Biochemist: The target is a Deinococcus NIF system FeS cluster assembly NifU N-terminal domain-containing protein, possibly just one domain of it: MLPETLARELIAAHSRRPHHFGALDGAPSLPLDNPGCGDRVTVWVKLDGETLHLSFEGQGCAISQASASMMADALDGKTRAEAQALSAAFHAMISGETPPGSELGELQALAGVSRLHARRKCALLAWRALDALLLDTTPG

The starting design is a 67-residue minibinder: SRREARRAFDELRRIVREYERRYGAWFYEPDGVLRVEYNRVNTLFLLEGDVLYVLVGGRLIRFRYPN

Backbone model:
Amino acid sequence: MLPETLARELIAAHSRRPHHFGALDGAPSLPLDNPGCGDRVTVWVKLDGETLHLSFEGQGCAISQASASMMADALDGKTRAEAQALSAAFHAMISGETPPGSELGELQALAGVSRLHARRKCALLAWRALDALLLDTTPG
Amino acid sequence: SRREARRAFDELRRIVREYERRYGAWFYEPDGVLRVEYNRVNTLFLLEGDVLYVLVGGRLIRFRYPN
């Protein structure tokens, strides 16, 4: 398990200076928000051959923005199947079903969110958009 | 020992701050964490007791200073 101080700083870093921020021209996108709060995320997913290119834009709490940034870092260049597997692992960690695994990399910084039930939706927002974009239909 | 680990960590801080100045990396030190951001890669160092934690490229590495 990551030390809490290390986890907090990584979340702050990704929130302050997000990776893969900005629209991805010509790519399918999905905007989502959390009802009753100010978190908003738009995710772009472009398939280039068998691999994905991801970006996002958004605003909201540090957890929602850092989660989106870490997601884009972890999944850029991955296959659809790899992205779906990592998304399932991330959902399981946030729900408290499994402890954080090494396959989650920097996403392990968000492990503590499982104990903050009101913040789980913040951590999952970008991943819900990703999941929807990766369904068996072409995002529209 | 913890004293040796602390001295090594302080030297690491000095080295990283010098590289920030010479190579344009971003250096932060919140809450005892040394954070270096270069070319959108975050490298974080944290010393707890005699264990150095290093997080780089999504990989967590632990080093325990002997004695």
């Amino acid at each position: 398990m990551l030390p809490e101080t290390l986890a907090r700083e990584l979340i702050a870093a990704h929130s302050r200076r997000p990776h893969h921020f900005g629209a991805l021209d010509g790519a399918p996108s999905l905007p989502l928000d959390n009802p009753g709060c100010g978190d908003r995320v738009t995710v772009w997913v472009k398939l280039d051959g068998e691999t994905l290119h991801l970006s996002f834009e958004g605003q909201g709490c540090a957890i929602s923005q850092a989660s989106a940034s870490m997601m884009a870092d972890a999944l850029d260049g991955k296959t659809r199947a790899e992205a779906q597997a990592l998304s399932a692992a991330f959902h399981a960690m946030i729900s408290g079903e499994t402890p954080p695994g090494s396959e989650l990399g920097e996403l392990q910084a968000l492990a503590g969110v499982s104990r903050l039930h009101a913040r789980r939706k913040c951590a999952l927002l970008a991943w819900r958009a990703l999941d929807a974009l990766l369904l068996d239909t072409t995002p529209g | 020992s913890r004293r040796e680990a602390r001295r090594a960590f302080d030297e690491l801080r000095r080295i990283v701050r010098e590289y920030e100045r010479r190579y344009g990396a971003w250096f932060y030190e919140p809450d005892g964490v040394l954070r270096v951001e270069y070319n959108r890669v975050n490298t974080l160092f944290l010393l707890e007791g005699d264990v150095l934690y290093v997080l780089v490229g999504g990989r967590l590495i632990r080093f325990r200073y002997p004695n």

How does it sit?

Structural biologist: All the structures and binding changes here come from computation, not measurement. The binder lays its sheet against the target's N-terminal helix. Binder Leu44, Leu46, Tyr53 and Leu60 cover a largely nonpolar stretch including target Leu2, Pro3, Leu6 and Leu10. Binder Pro30, Val33 and Arg35 meet target Glu9, while binder Trp26 and Glu37 engage target Arg17.

Biochemist: What does changing binder Leu44 to His do?

Structural biologist: It is predicted to be harmful. Leucine rests against target Leu6, Glu9 and Leu10, whereas the mutant cannot be placed reliably. A polar imidazole probably suits those leucines poorly. The parent sequence, meaning the best design so far, stays unchanged.

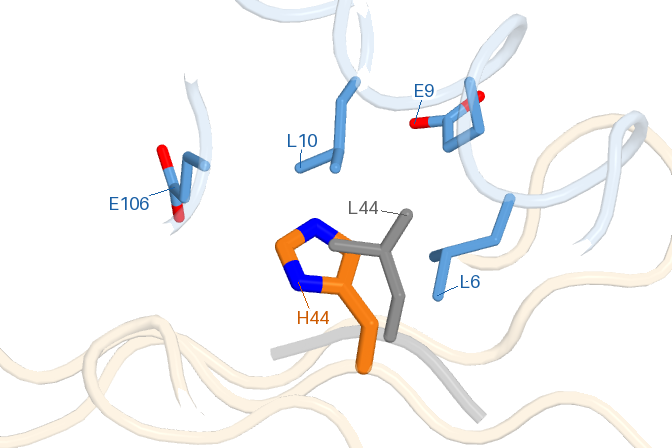
Binder Leu44 to His, with the old side chain gray, the new one orange, and target Leu6, Glu9, Leu10 and Glu106 blue. These views use one predicted model apiece and draw its polar contacts as dashes; the text counts only contacts that most of the models share.

Biochemist: And Thr43 to Val, next door?

Structural biologist: That is predicted to be harmless, but brings no gain and isn't kept. Neither residue holds a contact with the target. Side chains alternate along a strand, so this one probably points away.

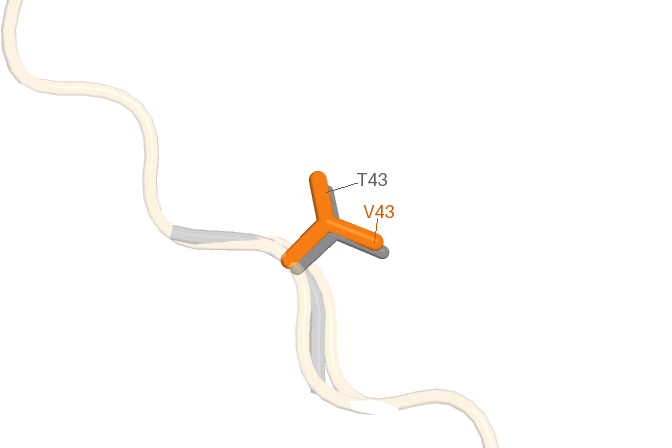
Binder Thr43 to Val, with no target residue near enough to draw.

Biochemist: What about Trp26 to Arg, in the first strand?

Structural biologist: Predicted binding is weaker. Tryptophan lies against target Arg17, and the mutant has no dependable docking. An aromatic face can accommodate a positive charge that another arginine would likely repel.

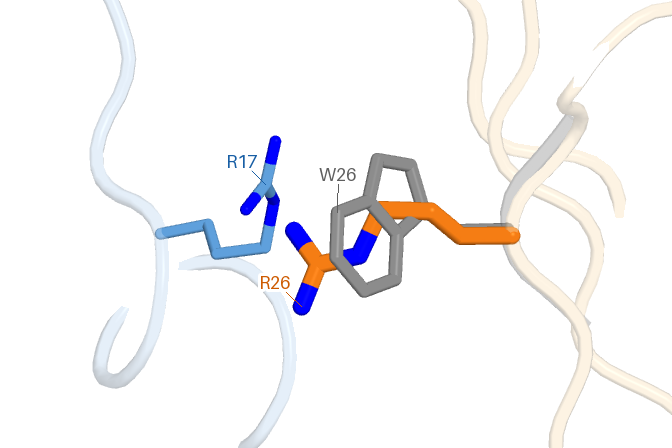
Binder Trp26 to Arg, overlaid on the parent pose beside target Arg17.

Biochemist: Suppose we combine Tyr28 to Pro, Arg40 to Gly and Asn42 to Arg.

Structural biologist: The mutant underperforms in silico, and its placement is uncertain. In the parent sequence, Tyr28 and Arg40 graze target Arg16 and His19 respectively, and Asn42 leans on target Leu10. Proline could disrupt the first strand, but the three effects cannot be separated.

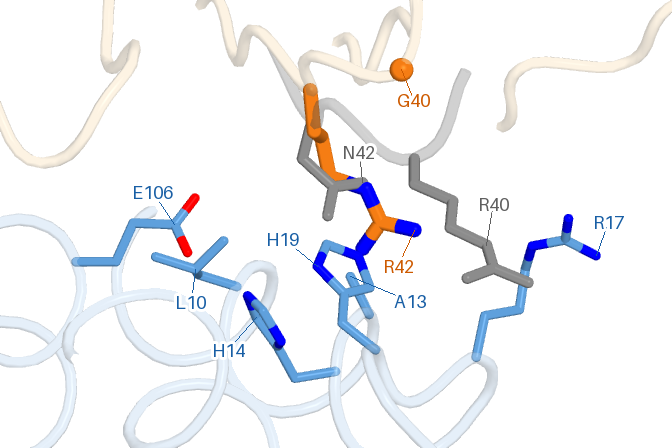
Binder Asn42 to Arg and Arg40 to Gly, overlaid on the parent pose near target Leu10, His14, Arg17 and His19.

Biochemist: How does Arg40 to Ser fare alone?

Structural biologist: It is predicted to be harmful, leaving no convincing bound arrangement. This loop arginine only brushes target His19, so the contacts don't really explain the loss.

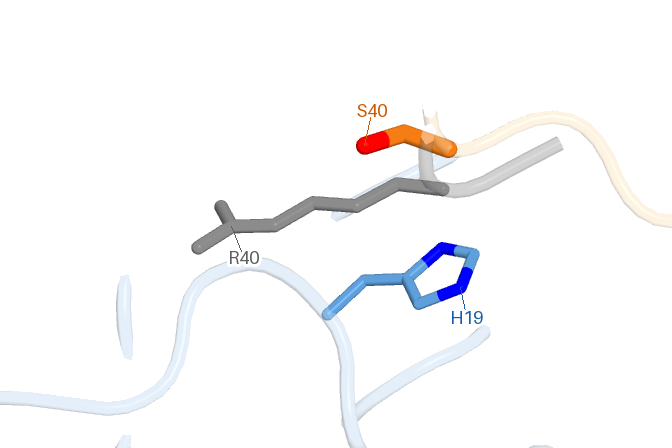
Binder Arg40 to Ser, overlaid on the parent pose beside target His19.

Biochemist: And Tyr53 to Ile, in the fourth strand?

Structural biologist: Predicted binding weakens. Tyrosine sits against target Pro3, while the mutant finds no clear position. Aromatic rings often stack well on proline, and isoleucine, though hydrophobic, may lack the flat face needed.

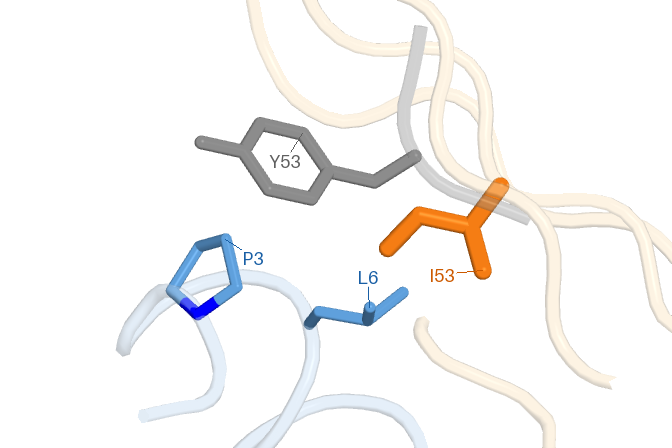
Binder Tyr53 to Ile, overlaid on the parent pose near target Pro3 and Leu6.

Biochemist: What happens with Leu46 to Ile?

Structural biologist: It underperforms in silico. This third-strand leucine fits against target Thr5 and Leu6, and with isoleucine the complex becomes uncertain. The two are isomers, so shape is the likely issue: isoleucine branches closer to the backbone.

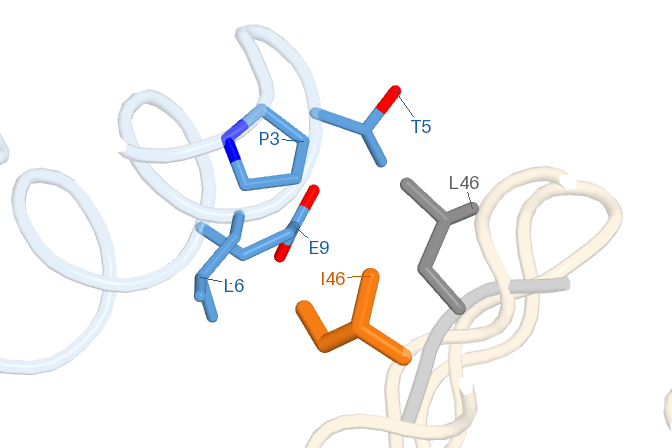
Binder Leu46 to Ile near target Pro3, Thr5, Leu6 and Glu9.

Biochemist: What about Tyr53 to Gln?

Structural biologist: That is predicted to be harmful. The ring resting on target Pro3 is gone, and no trustworthy docking emerges. Neither a polar nor an aliphatic replacement matches tyrosine, suggesting that the ring itself matters.

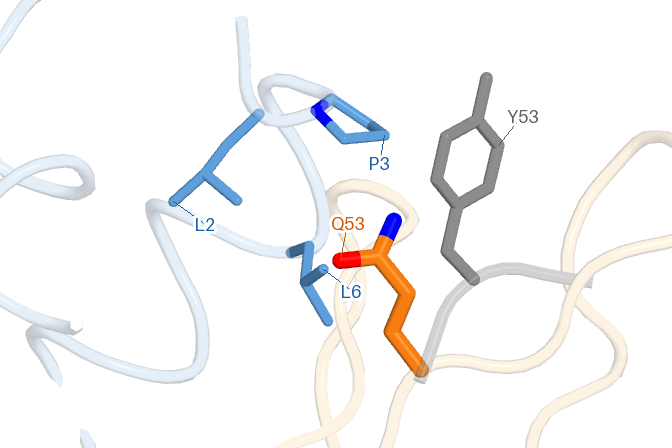
Binder Tyr53 to Gln, overlaid on the parent pose near target Leu2, Pro3 and Leu6.

Biochemist: And Glu37 to Gln, in the second strand?

Structural biologist: Predicted binding is weaker. Glutamate forms a salt bridge with target Arg17, and the mutant's position is unresolved. Glutamine keeps roughly the same shape, which points to the negative charge as the useful feature.

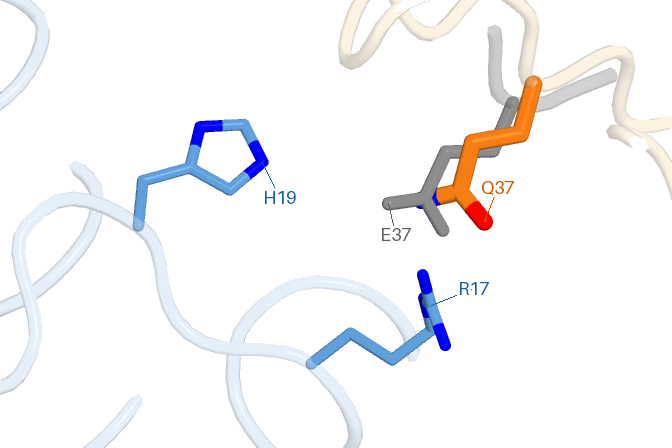
Binder Glu37 to Gln, overlaid on the parent pose near target Arg17 and His19.

Biochemist: What does Glu48 to Phe do?

Structural biologist: It underperforms in silico, with no reliable placement. This third-strand glutamate only skims target Pro3, so its contacts offer little explanation.

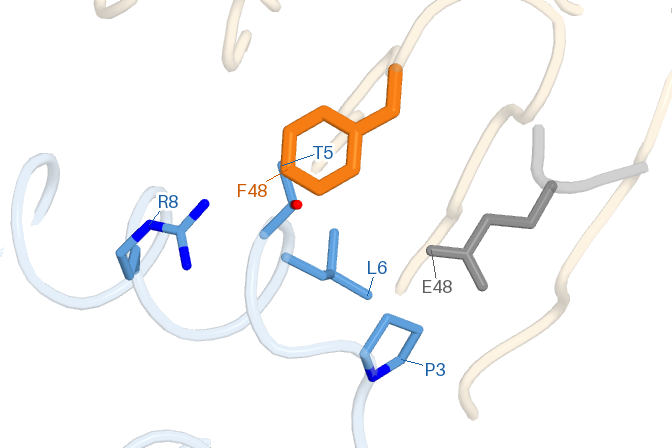
Binder Glu48 to Phe, overlaid on the parent pose near target Pro3, Thr5, Leu6 and Arg8.

Biochemist: Take Val33 to Asp, Leu55 to Phe and Gly58 to Lys together.

Structural biologist: The combination is predicted to be harmful, and its docking is doubtful. Originally, Val33 contacts target Glu9, Leu55 grazes target Leu6 and Leu10, and Gly58 grazes target Gly105 and Glu106. Aspartate might repel that Glu9, though either bulkier replacement could also be responsible.

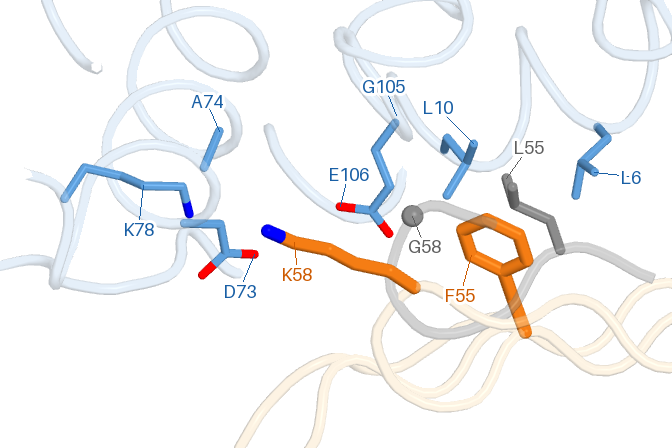
Binder Leu55 to Phe and Gly58 to Lys near target Leu6, Leu10, Asp73, Gly105 and Glu106.

Biochemist: And Val33 to Phe by itself?

Structural biologist: Predicted binding is weaker. Valine tucks against target Glu9 from a loop, whereas the mutant has no well-defined seat. The space may be too tight for a phenyl ring.

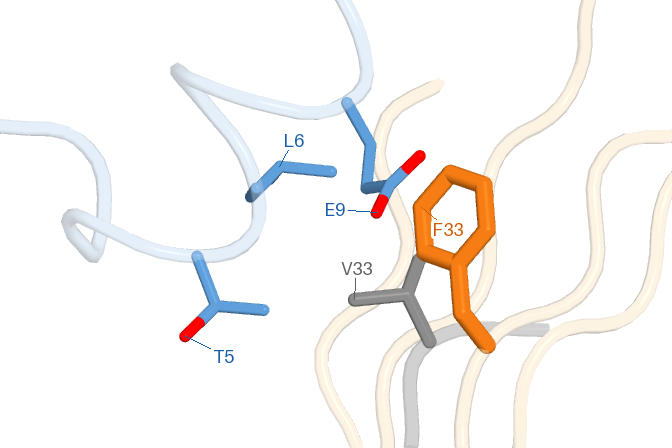
Binder Val33 to Phe near target Thr5, Leu6 and Glu9.

Biochemist: How about Asn42 to Phe, Glu48 to Phe and Leu55 to Ile?

Structural biologist: That mutant underperforms in silico and cannot be positioned with confidence. Asn42 meets target Leu10 in the parent sequence, while the other two hardly reach the target. Glu48 to Phe is already unfavorable alone, so we learn little about its companions.

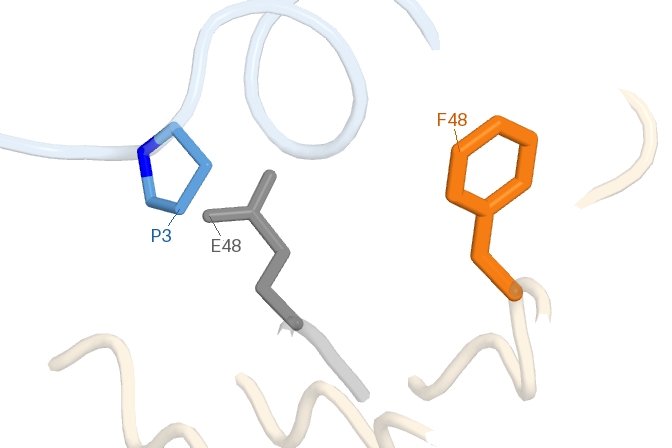
Binder Glu48 to Phe, overlaid on the parent pose beside target Pro3.

Biochemist: And Trp26 to Gln, Leu46 to Trp and Gly58 to Lys?

Structural biologist: Together they are predicted to be harmful, with no settled complex. The ring against target Arg17 disappears, a much larger residue replaces the leucine on target Thr5 and Leu6, and the loop near target Glu106 loses a flexible glycine. Any of these could contribute.

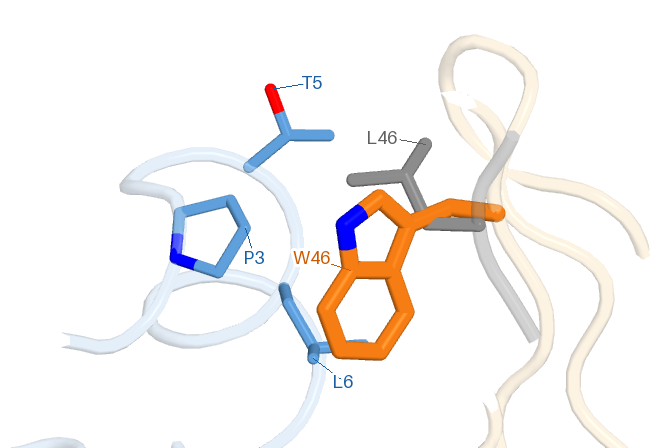
Binder Leu46 to Trp, overlaid on the parent pose near target Pro3, Thr5 and Leu6.

Biochemist: What about Leu44 to Tyr?

Structural biologist: Predicted binding is about the same. Tyrosine still covers target Leu6, Glu9 and Leu10. Binder Leu55 gains contact with target Leu6, but binder Leu46 loses it, and binder Trp26 stops resting on target Arg17. A ring evidently fits, so histidine's problem may be polarity. The starting design remains the parent sequence.

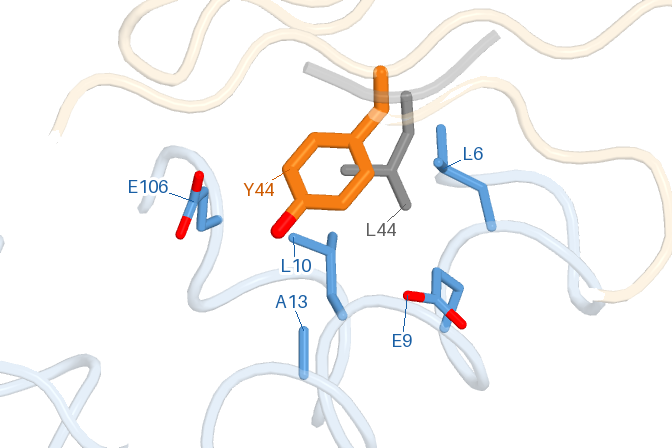
Binder Leu44 to Tyr near target Leu6, Glu9, Leu10 and Ala13.

Biochemist: What does Tyr28 to Glu do?

Structural biologist: Predicted binding is far stronger. Where tyrosine merely brushes target Arg16, glutamate forms a salt bridge with it. Elsewhere, binder Leu55 settles onto target Leu6. An acid probably suits this spot because target Arg16 and Arg17 make the helix end positive. This mutant becomes the parent sequence.

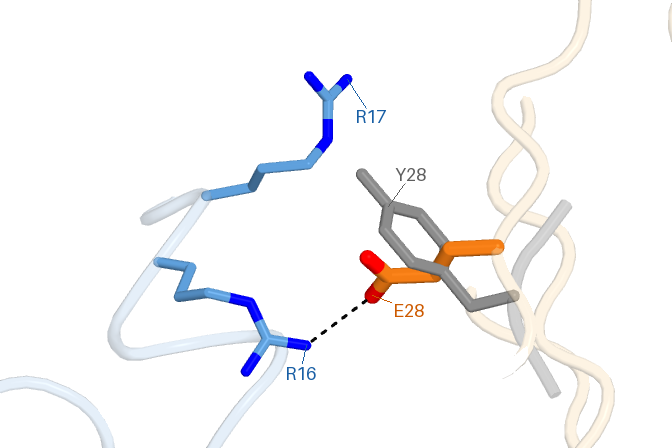
Binder Tyr28 to Glu near target Arg16 and Arg17.

Biochemist: On that background, what about Arg35 to Ile, in the second strand?

Structural biologist: It is predicted to be helpful and is carried forward. Arginine lies on target Ala13 but brings its positive charge near target Arg16 and Arg17. Isoleucine only lightly touches target Glu9, Ala13 and Arg16, and binder Tyr53 gains contact with target Leu6. Relief of repulsion seems a likelier explanation than isoleucine's own packing.

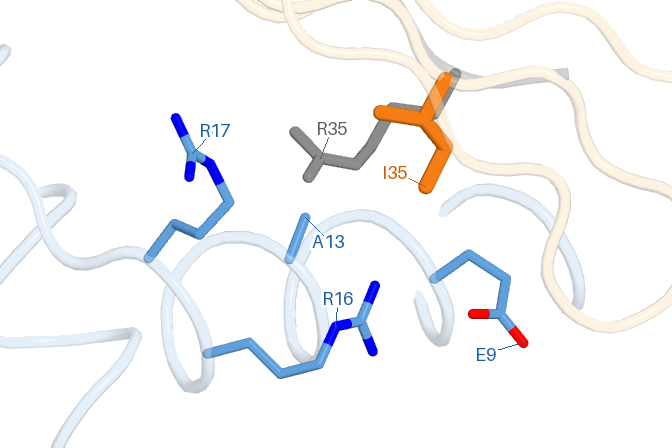
Binder Arg35 to Ile near target Glu9, Ala13, Arg16 and Arg17.

Biochemist: And adding Val16 to Ala, Gly57 to Arg and Arg62 to Glu?

Structural biologist: The mutant outperforms the parent sequence in silico, and all three are kept. Binder position 16, in the helix, has no stable target contact either way. Loop position 57 grazes target Gly105 and Glu106 before and after, and fifth-strand position 62 loses a faint contact with target Met1. Arg57 might attract that Glu106, but the contacts don't explain the gain, and no single substitution can take credit.

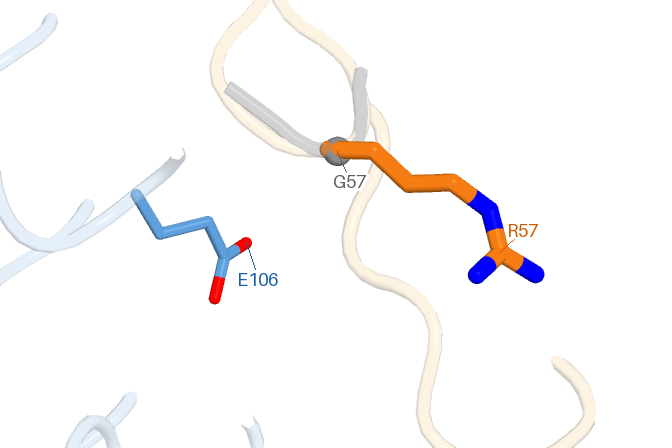
Binder Gly57 to Arg beside target Glu106.

Biochemist: What happens with Tyr53 to Glu?

Structural biologist: Predicted binding is far weaker, so tyrosine stays. Its ring now covers both target Pro3 and Leu6, and the mutant has no credible placement. Glutamate probably sacrifices that packing while putting a charge against a nonpolar surface.

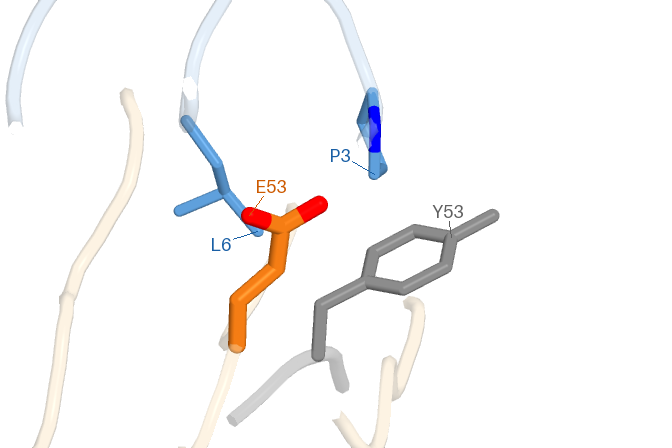
Binder Tyr53 to Glu, overlaid on the parent pose near target Pro3 and Leu6.

Biochemist: Which design comes out best overall?

Structural biologist: The one carrying Val16 to Ala, Tyr28 to Glu, Arg35 to Ile, Gly57 to Arg and Arg62 to Glu: SRREARRAFDELRRIAREYERRYGAWFEEPDGVLIVEYNRVNTLFLLEGDVLYVLVRGRLIEFRYPN

Its predicted binding is far stronger than the starting design's, and its interface is modelled with confidence.

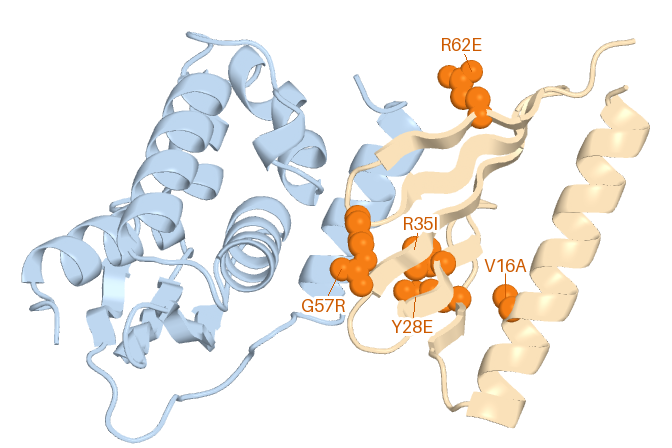
The final complex, with the target pale blue, the binder pale orange and side chains that differ from the start as orange spheres.

Biochemist: So what does this target want from a binder?

Structural biologist: The predictions favor acids facing the basic end of the target's first helix. Binder Glu28 pairs with target Arg16, while binder Glu37 pairs with target Arg17 and hydrogen-bonds to target His19. Binder Trp26 adds an aromatic face against that Arg17. Arginine is best avoided at binder positions 26 and 35, although Arg40, which ends up against target His19, is preferred to serine.

Toward the helix's start, they favor closely fitted nonpolar side chains on the binder: leucine or tyrosine at 44, leucine at 46, tyrosine at 53 and compact valine at 33. Binder Leu55 and Leu60 complete the cover over target Leu2, Pro3 and Leu6. At the edges, binder Asp31 forms a salt bridge with target Arg8, and binder Gly58 makes a backbone hydrogen bond to target Gln108, though neither contribution is isolated.

The predictions disfavor histidine at binder position 44, isoleucine at 46, phenylalanine at 33 or 48, a neutral amide at 37, and losing the ring at 53, especially to an acid.